Our target is Rpo5, a subunit of the archaeal DNA-directed RNA polymerase, here from Candidatus Altarchaeota. The site combines short helical segments, their neighbouring loops and a patch of strand, and we approach it with a nanobody. Every structure and outcome that follows is a model's prediction, untested by experiment.

The target sequence, possibly a single domain: MYKLENILVPKHEVLSGKDTERLLEFYNVTRGELPKIRKDDPALKGLGAKVGDIIKITRKSPSAGTAFYYRVVIEG

The starting nanobody: DVQLVESGGGLVQPGGSLRLSCAASESLYNFLLMAWYRQGPGEQRELVAVIMSDGATNYADSVKGRFTISRDNAKNMVYLLMSNLRPEDTAVYYCNRRRNEPWGQGTQVTVSS

Predicted structure:
């Protein structure tokens, strides 16, 4: 279990293929246009992420509430 | 809706630097992704740089190492610092939060001796 419970370490999860399509269509962007995260990034440990996957990062903050960020997985 | 106004362009010699600014009419905290695009003479508009609301960036290979995108969410500004400019960087530069949003007028950058 790689779950962390505090606000200092945001949640990382691999988006499903369907949610990936919705994200890319909504923002009208390609995978290549997203910021990158390496496959060997410690935050991805145990998630089974593969090159090309989109990672959704969820961060809770006092100023913005719950926020989502995205990365595309590249070779480590 | 949100208005985005580009500025800071001009005529510069090769090897020179410019900083482009993008002023937003509303808080940038609501915008996941901000980007700079450019369109050269007779060319299609192309992505130059992206910055996500958490500060993560991505750059086109042609400008990587020479351009730096940044954002100041408190001032509702996005910047593009362009260094070591080349003639092929000549273009109208646009900022936009998504590619399918209405485009502003842009700011002309001309790199010529």
């Amino acid at each position: 279990m790689y779950k962390l419970e505090n606000i200092l370490v945001p949640k990382h999860e691999v988006l499903s293929g369907k949610d990936t399509e919705r994200l890319l269509e909504f923002y009208n962007v390609t995978r290549g246009e997203l910021p990158k995260i390496r496959k060997d990034d410690p935050a991805l440990k145990g998630l089974g992420a593969k090159v090309g996957d989109i990672i959704k990062i969820t961060r809770k903050s006092p100023s913005a509430g719950t926020a989502f960020y995205y990365r595309v997985v590249i070779e480590g | 809706d949100v208005q985005l106004v580009e500025s800071g362009g001009g005529l510069v010699q090769p090897g020179g630097s410019l900083r482009l600014s993008c002023a937003a009419s509303e808080s940038l905290y609501n915008f996941l992704l901000m980007a700079w695009y450019r369109q050269g003479p007779g060319e299609q508009r192309e992505l130059v740089a992206v910055i996500m609301s958490d500060g993560a960036t991505n750059y086109a290979d042609s400008v990587k190492g020479r351009f730096t995108i940044s954002r100041d969410n408190a001032k509702n500004m996005v910047y593009l610092l362009m260094s070591n400019l080349r003639p092929e960087d000549t273009a109208v530069y646009y900022c936009n939060r998504r590619r399918n949003e209405p485009w502003g007028q842009g700011t002309q950058v001309t790199v010529s001796s």

Numbering runs sequentially along each chain rather than by an antibody scheme. The site spans target Y27 to K36 and F68 to R71. At the start, binder L32 in CDR1 and M52 in CDR2 lie against its tyrosines, binder D54 pairs with target R71, and CDR3 meets the stretch around target N28. We compare each variant with the parent sequence, meaning the best design so far.

## Variant 1: V50L

We begin in CDR2 with V50L, which is predicted to be beneficial. The valine only grazes target E33, whereas leucine rests against target P35, and binder L33 gains contact with target Y27. The longer side chain probably reaches a nonpolar proline surface that valine misses. We carry L50 forward.

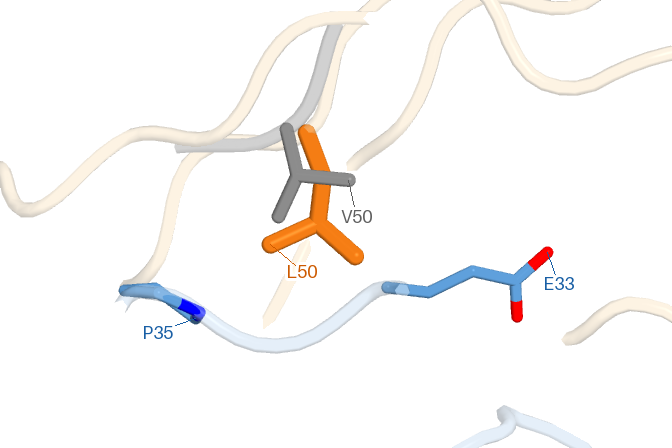
V50L near target E33 and P35, with the old side chain gray, the new one orange and target residues blue. Each close-up shows one of several predicted models, with close polar atoms joined by dashes; the text goes by what most predictions agree on, which may be fewer bonds.

## Variant 2: L33Q, A56M, N58Y

With L33Q in CDR1 and A56M and N58Y in CDR2, the nanobody is far less likely to bind, by the model. No reliable complex emerges. In the parent sequence, L33 touches target Y27, A56 sits against target P35, and N58 hydrogen-bonds to target K36 and the backbone of G32 and E33. Lost hydrogen bonds, crowding or added polarity could each be responsible.

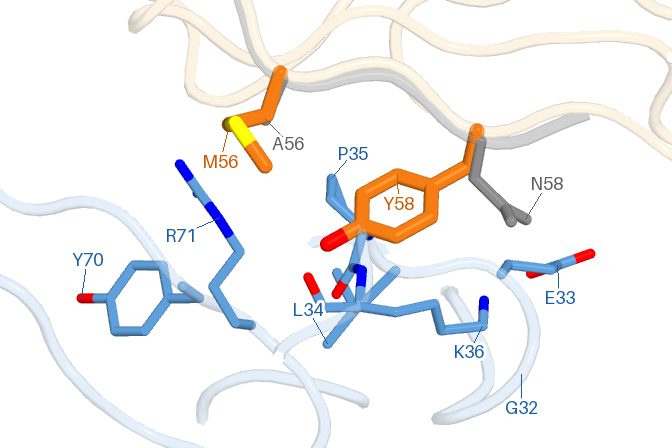
N58Y and A56M laid onto the parent's pose, with target G32 to K36, Y70 and R71.

## Variant 3: S53D

S53D, in CDR2, is predicted to be strongly deleterious. The serine merely brushes target Y69, yet with aspartate the model cannot place the binder confidently. So light a contact doesn't explain the loss, though a second negative charge beside binder D54 might disturb the loop.

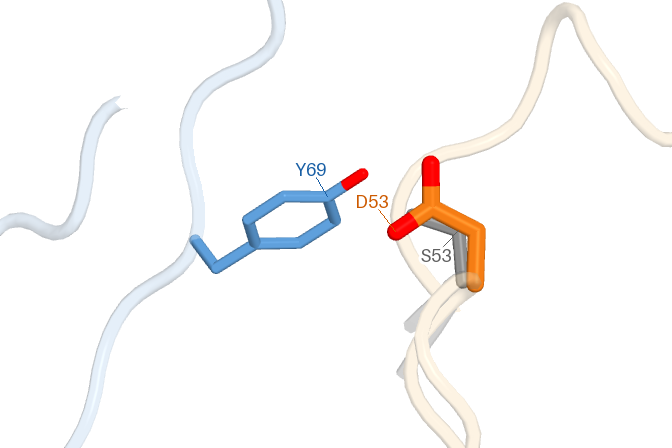
S53D beside target Y69.

## Variant 4: D54H

One position along, D54H is predicted to bind more weakly. Aspartate lies against target Y69 and forms a salt bridge with target R71. Histidine keeps Y69 and reaches target R59 and A67, while binder R99 gains a hydrogen bond to the backbone of target N28. The salt bridge is gone, however, and these gains apparently don't replace it.

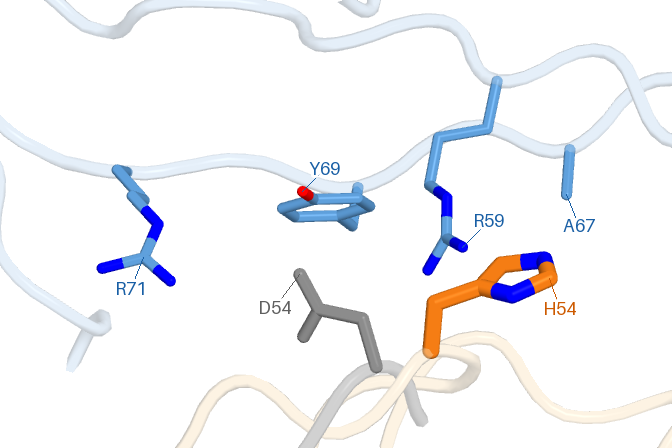
D54H with target R59, A67, Y69 and R71.

## Variant 5: L33M, T57L, R99K

Now we change all three CDRs with L33M, T57L and R99K, and the variant is predicted to bind better. M33 keeps target Y27 and adds target L34, a plausible fit for a flexible, hydrophobic side chain. L57 only skims target P35, as the threonine did. K99 contacts target F26 where the arginine met N28, and binder R98 shifts from target F26 to V29. We can't credit any one mutation, and all three enter the parent sequence.

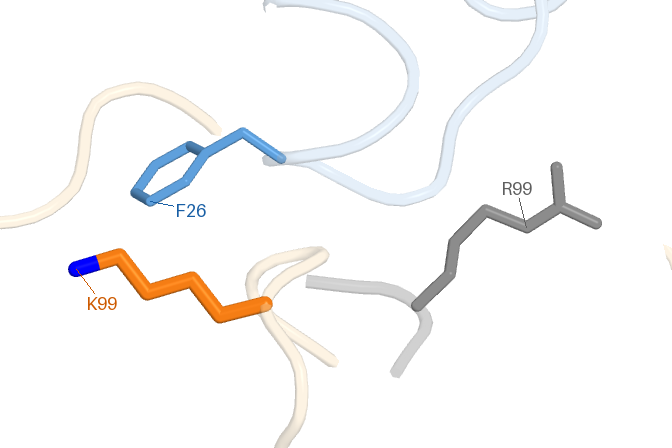
R99K near target F26, with the old binder laid onto the new pose.

## Variant 6: D54N

Back in CDR2, D54N is predicted to bind much more weakly. The model finds no dependable pose. Asparagine is close to aspartate in size and shape, so it could presumably lie against target Y69, but it cannot form a salt bridge with target R71. That suggests the charge itself matters.

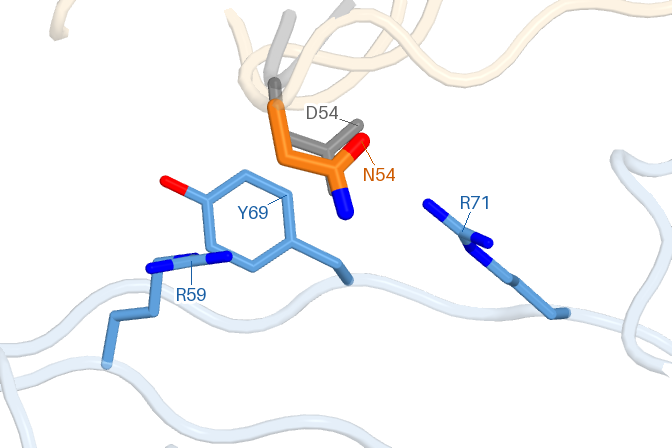
D54N with target R59, Y69 and R71.

## Variant 7: D54E, L57M, K99T

Combining D54E and L57M in CDR2 with K99T in CDR3 is predicted to be highly deleterious. The binding mode becomes uncertain. Glutamate lengthens the acid that pairs with target R71, methionine replaces a marginal contact with target P35, and threonine removes the lysine lying on target F26. This variant alone can't tell us which does the harm.

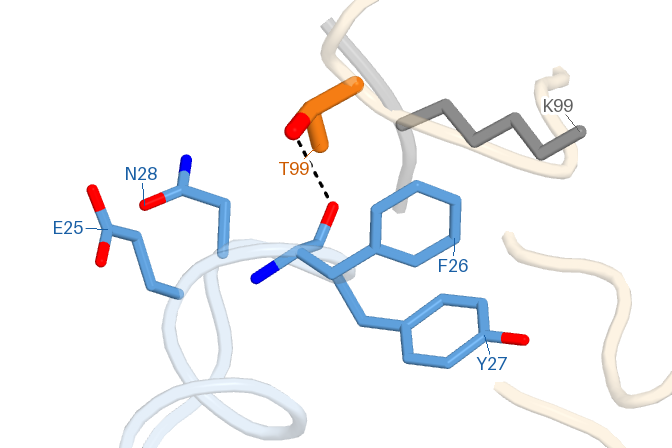
K99T beside target E25, F26, Y27 and N28.

## Variant 8: L32F, L50V, L57M

Take L32F, L50V and L57M together, and the model rates binding far less likely. It offers no convincing arrangement. L32 lies against target Y27 and Y70, where a phenyl ring may be too bulky. L50V reverses our earlier gain at target P35, although the starting design did dock with valine, and L57 has little contact to lose. Their separate effects remain unresolved.

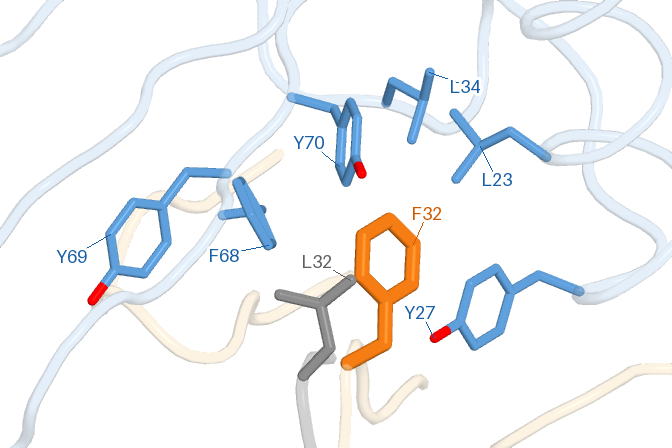
L32F among target L23, Y27, L34, F68, Y69 and Y70.

## Variant 9: L32F, D54S, N58D

Here L32F comes with D54S and N58D, and the result is predicted to bind much worse. We have no trustworthy pose to inspect. Besides enlarging the residue against the target's tyrosines, this variant removes the charge facing target R71. It also loses the amide with which N58 can donate hydrogen bonds to the target backbone around G32 and E33. Any of these could contribute.

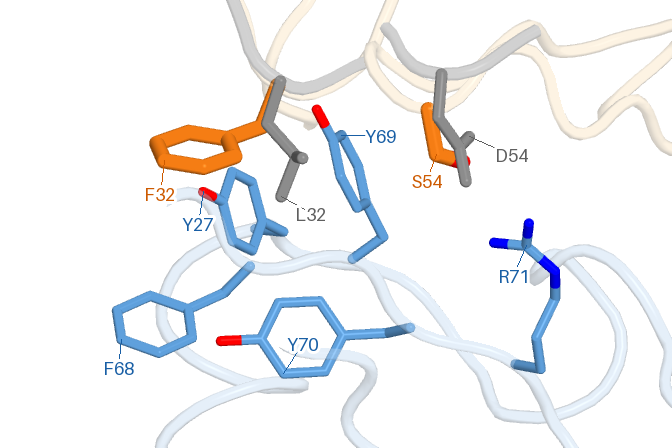
L32F and D54S laid onto the parent's pose, with target Y27 and F68 to R71.

## Variant 10: D54T

For D54T alone, the prediction is much weaker binding. The nanobody has no well-defined position on the target. Threonine is small and polar, but its hydroxyl seems a poor substitute for a carboxylate beside target Y69 and R71.

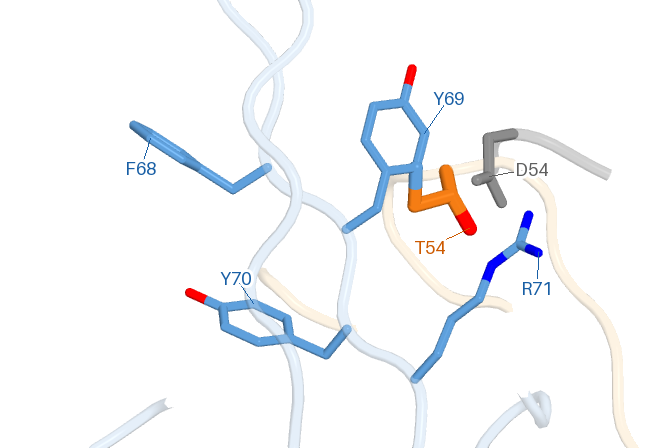
D54T with target F68, Y69, Y70 and R71.

## Variant 11: M52S, S53T, R98Y

M52S and S53T in CDR2, joined by R98Y in CDR3, are predicted to be very deleterious. The model settles on no credible complex. M52 spans target P35, Y69 and Y70, a surface serine could hardly cover, while S53 has only a glancing contact with Y69. Tyrosine puts a rigid ring where R98 runs along target Y27, N28 and V29. Lost hydrophobic packing is a plausible cause, but it isn't isolated.

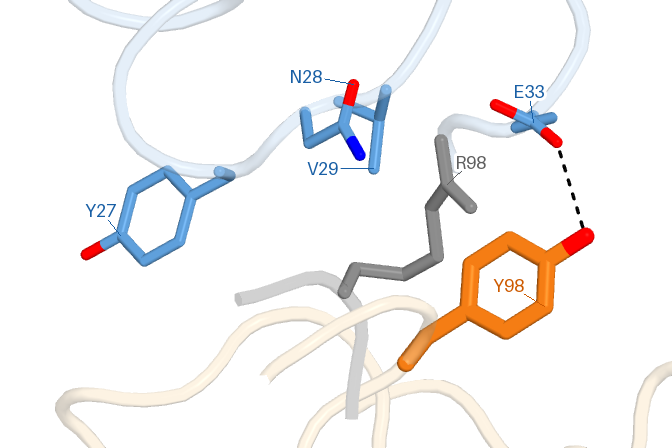
R98Y with target Y27, N28, V29 and E33.

## Variant 12: A56R

By the model, A56R in CDR2 makes binding much less likely. Alanine tucks against target P35 and R71, and with arginine no pose is convincing. A long, positive side chain probably crowds this spot and may be repelled by R71.

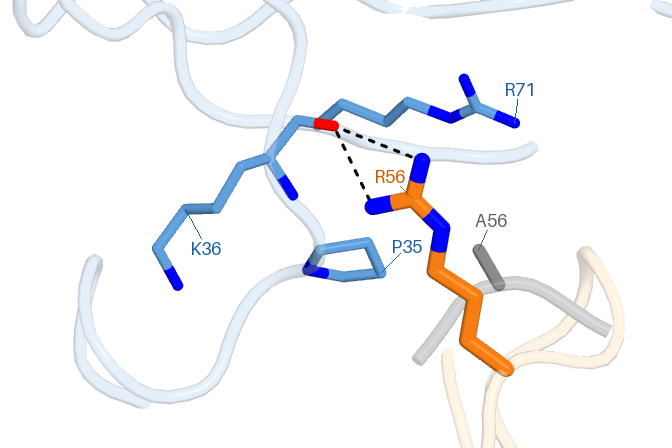
A56R near target P35, K36 and R71.

## Variant 13: R98T

In CDR3, R98T is predicted to bind more tightly. The arginine lies along target Y27, N28 and V29 and hydrogen-bonds to the N28 backbone. Threonine keeps V29 and bonds to the Y27 backbone instead. Next door, binder K99 now contacts target N28, hydrogen-bonds to it through the backbone, and forms a salt bridge with target E33. The smaller residue may let the loop settle so that the lysine reaches these partners. T98 joins the parent sequence.

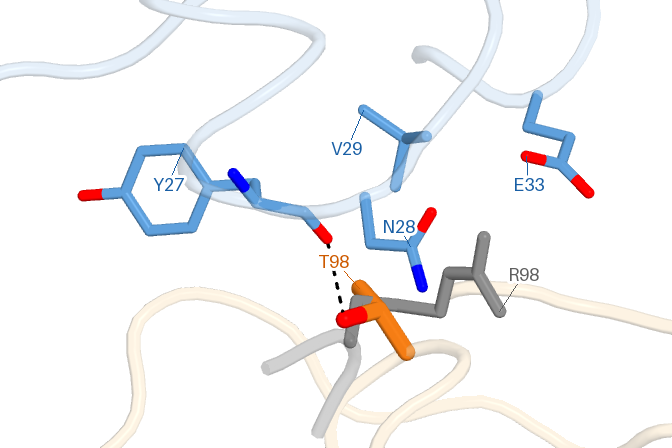
R98T with target Y27, N28, V29 and E33.

## Variant 14: L32T, D54M, T98L

The combination of L32T, D54M and T98L is predicted to bind far worse. Its placement is too uncertain to read contacts from. Threonine offers less hydrophobic surface to target Y27, Y69 and Y70, methionine has no charge for target R71, and leucine lacks the hydroxyl that could bond to the Y27 backbone. We can't apportion the loss.

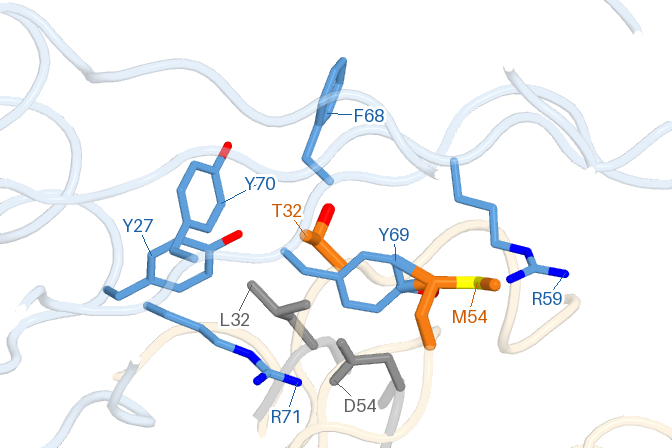
L32T and D54M with target Y27, R59 and F68 to R71.

## Variant 15: L32Q

On its own, L32Q in CDR1 is predicted to be strongly deleterious. Glutamine still touches target Y27 and makes hydrogen bonds to it and to the backbone of target F68. But it loses leucine's packing on Y69 and Y70. Among these aromatic rings, a well-fitted nonpolar side chain seems worth more than added hydrogen bonds.

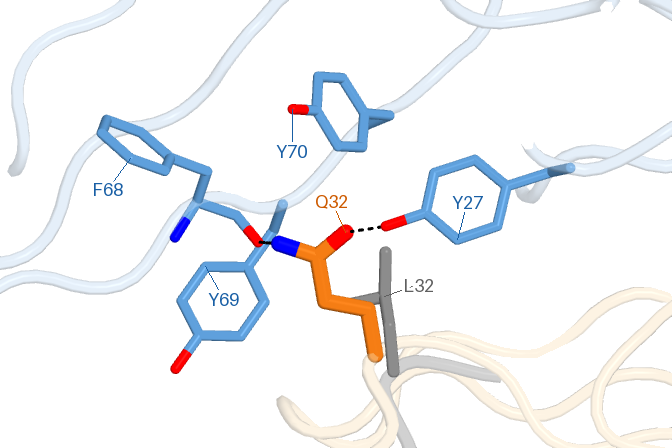
L32Q with target Y27, F68, Y69 and Y70.

## Variant 16: D54E

D54E, this time by itself, is predicted to bind far more weakly. The charge is preserved, yet the model produces no reliable pose. The extra methylene presumably misplaces the carboxylate relative to target Y69 and R71, so length appears to matter as well as charge.

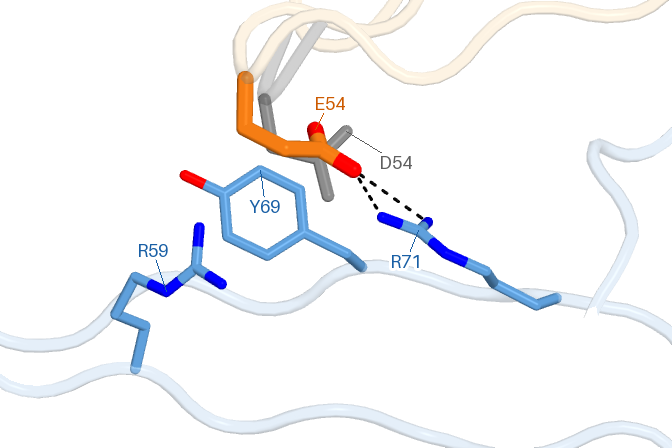
D54E with target R59, Y69 and R71.

## What the predictions favor

The best design is variant 13, carrying L33M, V50L, T57L, R98T and R99K. It is predicted to bind much better than the starting nanobody, although the model is only moderately confident in its interface.

Its sequence: DVQLVESGGGLVQPGGSLRLSCAASESLYNFLMMAWYRQGPGEQRELVALIMSDGALNYADSVKGRFTISRDNAKNMVYLLMSNLRPEDTAVYYCNRTKNEPWGQGTQVTVSS

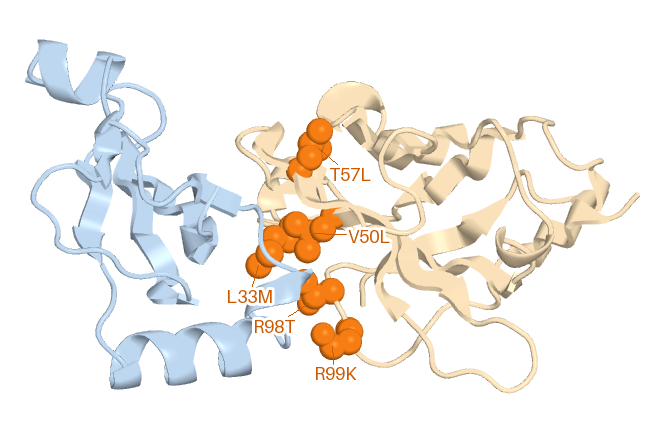
The final complex, with the target pale blue, the binder pale orange and side chains that differ from the start as orange spheres.

So what does this target want? The predictions favor hydrophobic side chains over target Y27, L34, P35, Y69 and Y70, supplied by binder L32, M33, L50 and M52, with a small alanine at 56. Around that core they favor precisely placed polar groups. Binder D54 pairs with target R71, N58 bonds to target K36 and the nearby backbone, and a compact T98 bonds to the target Y27 backbone while K99 meets target E33. Support for the choices at 33, 52, 58 and 99 is less direct, because those positions change only in combinations.

The predictions argue against glutamine at binder position 32, aspartate at 53 and arginine at 56. Above all, they favor keeping aspartate at 54, where every replacement tried, even the similar asparagine and glutamate, is expected to weaken binding.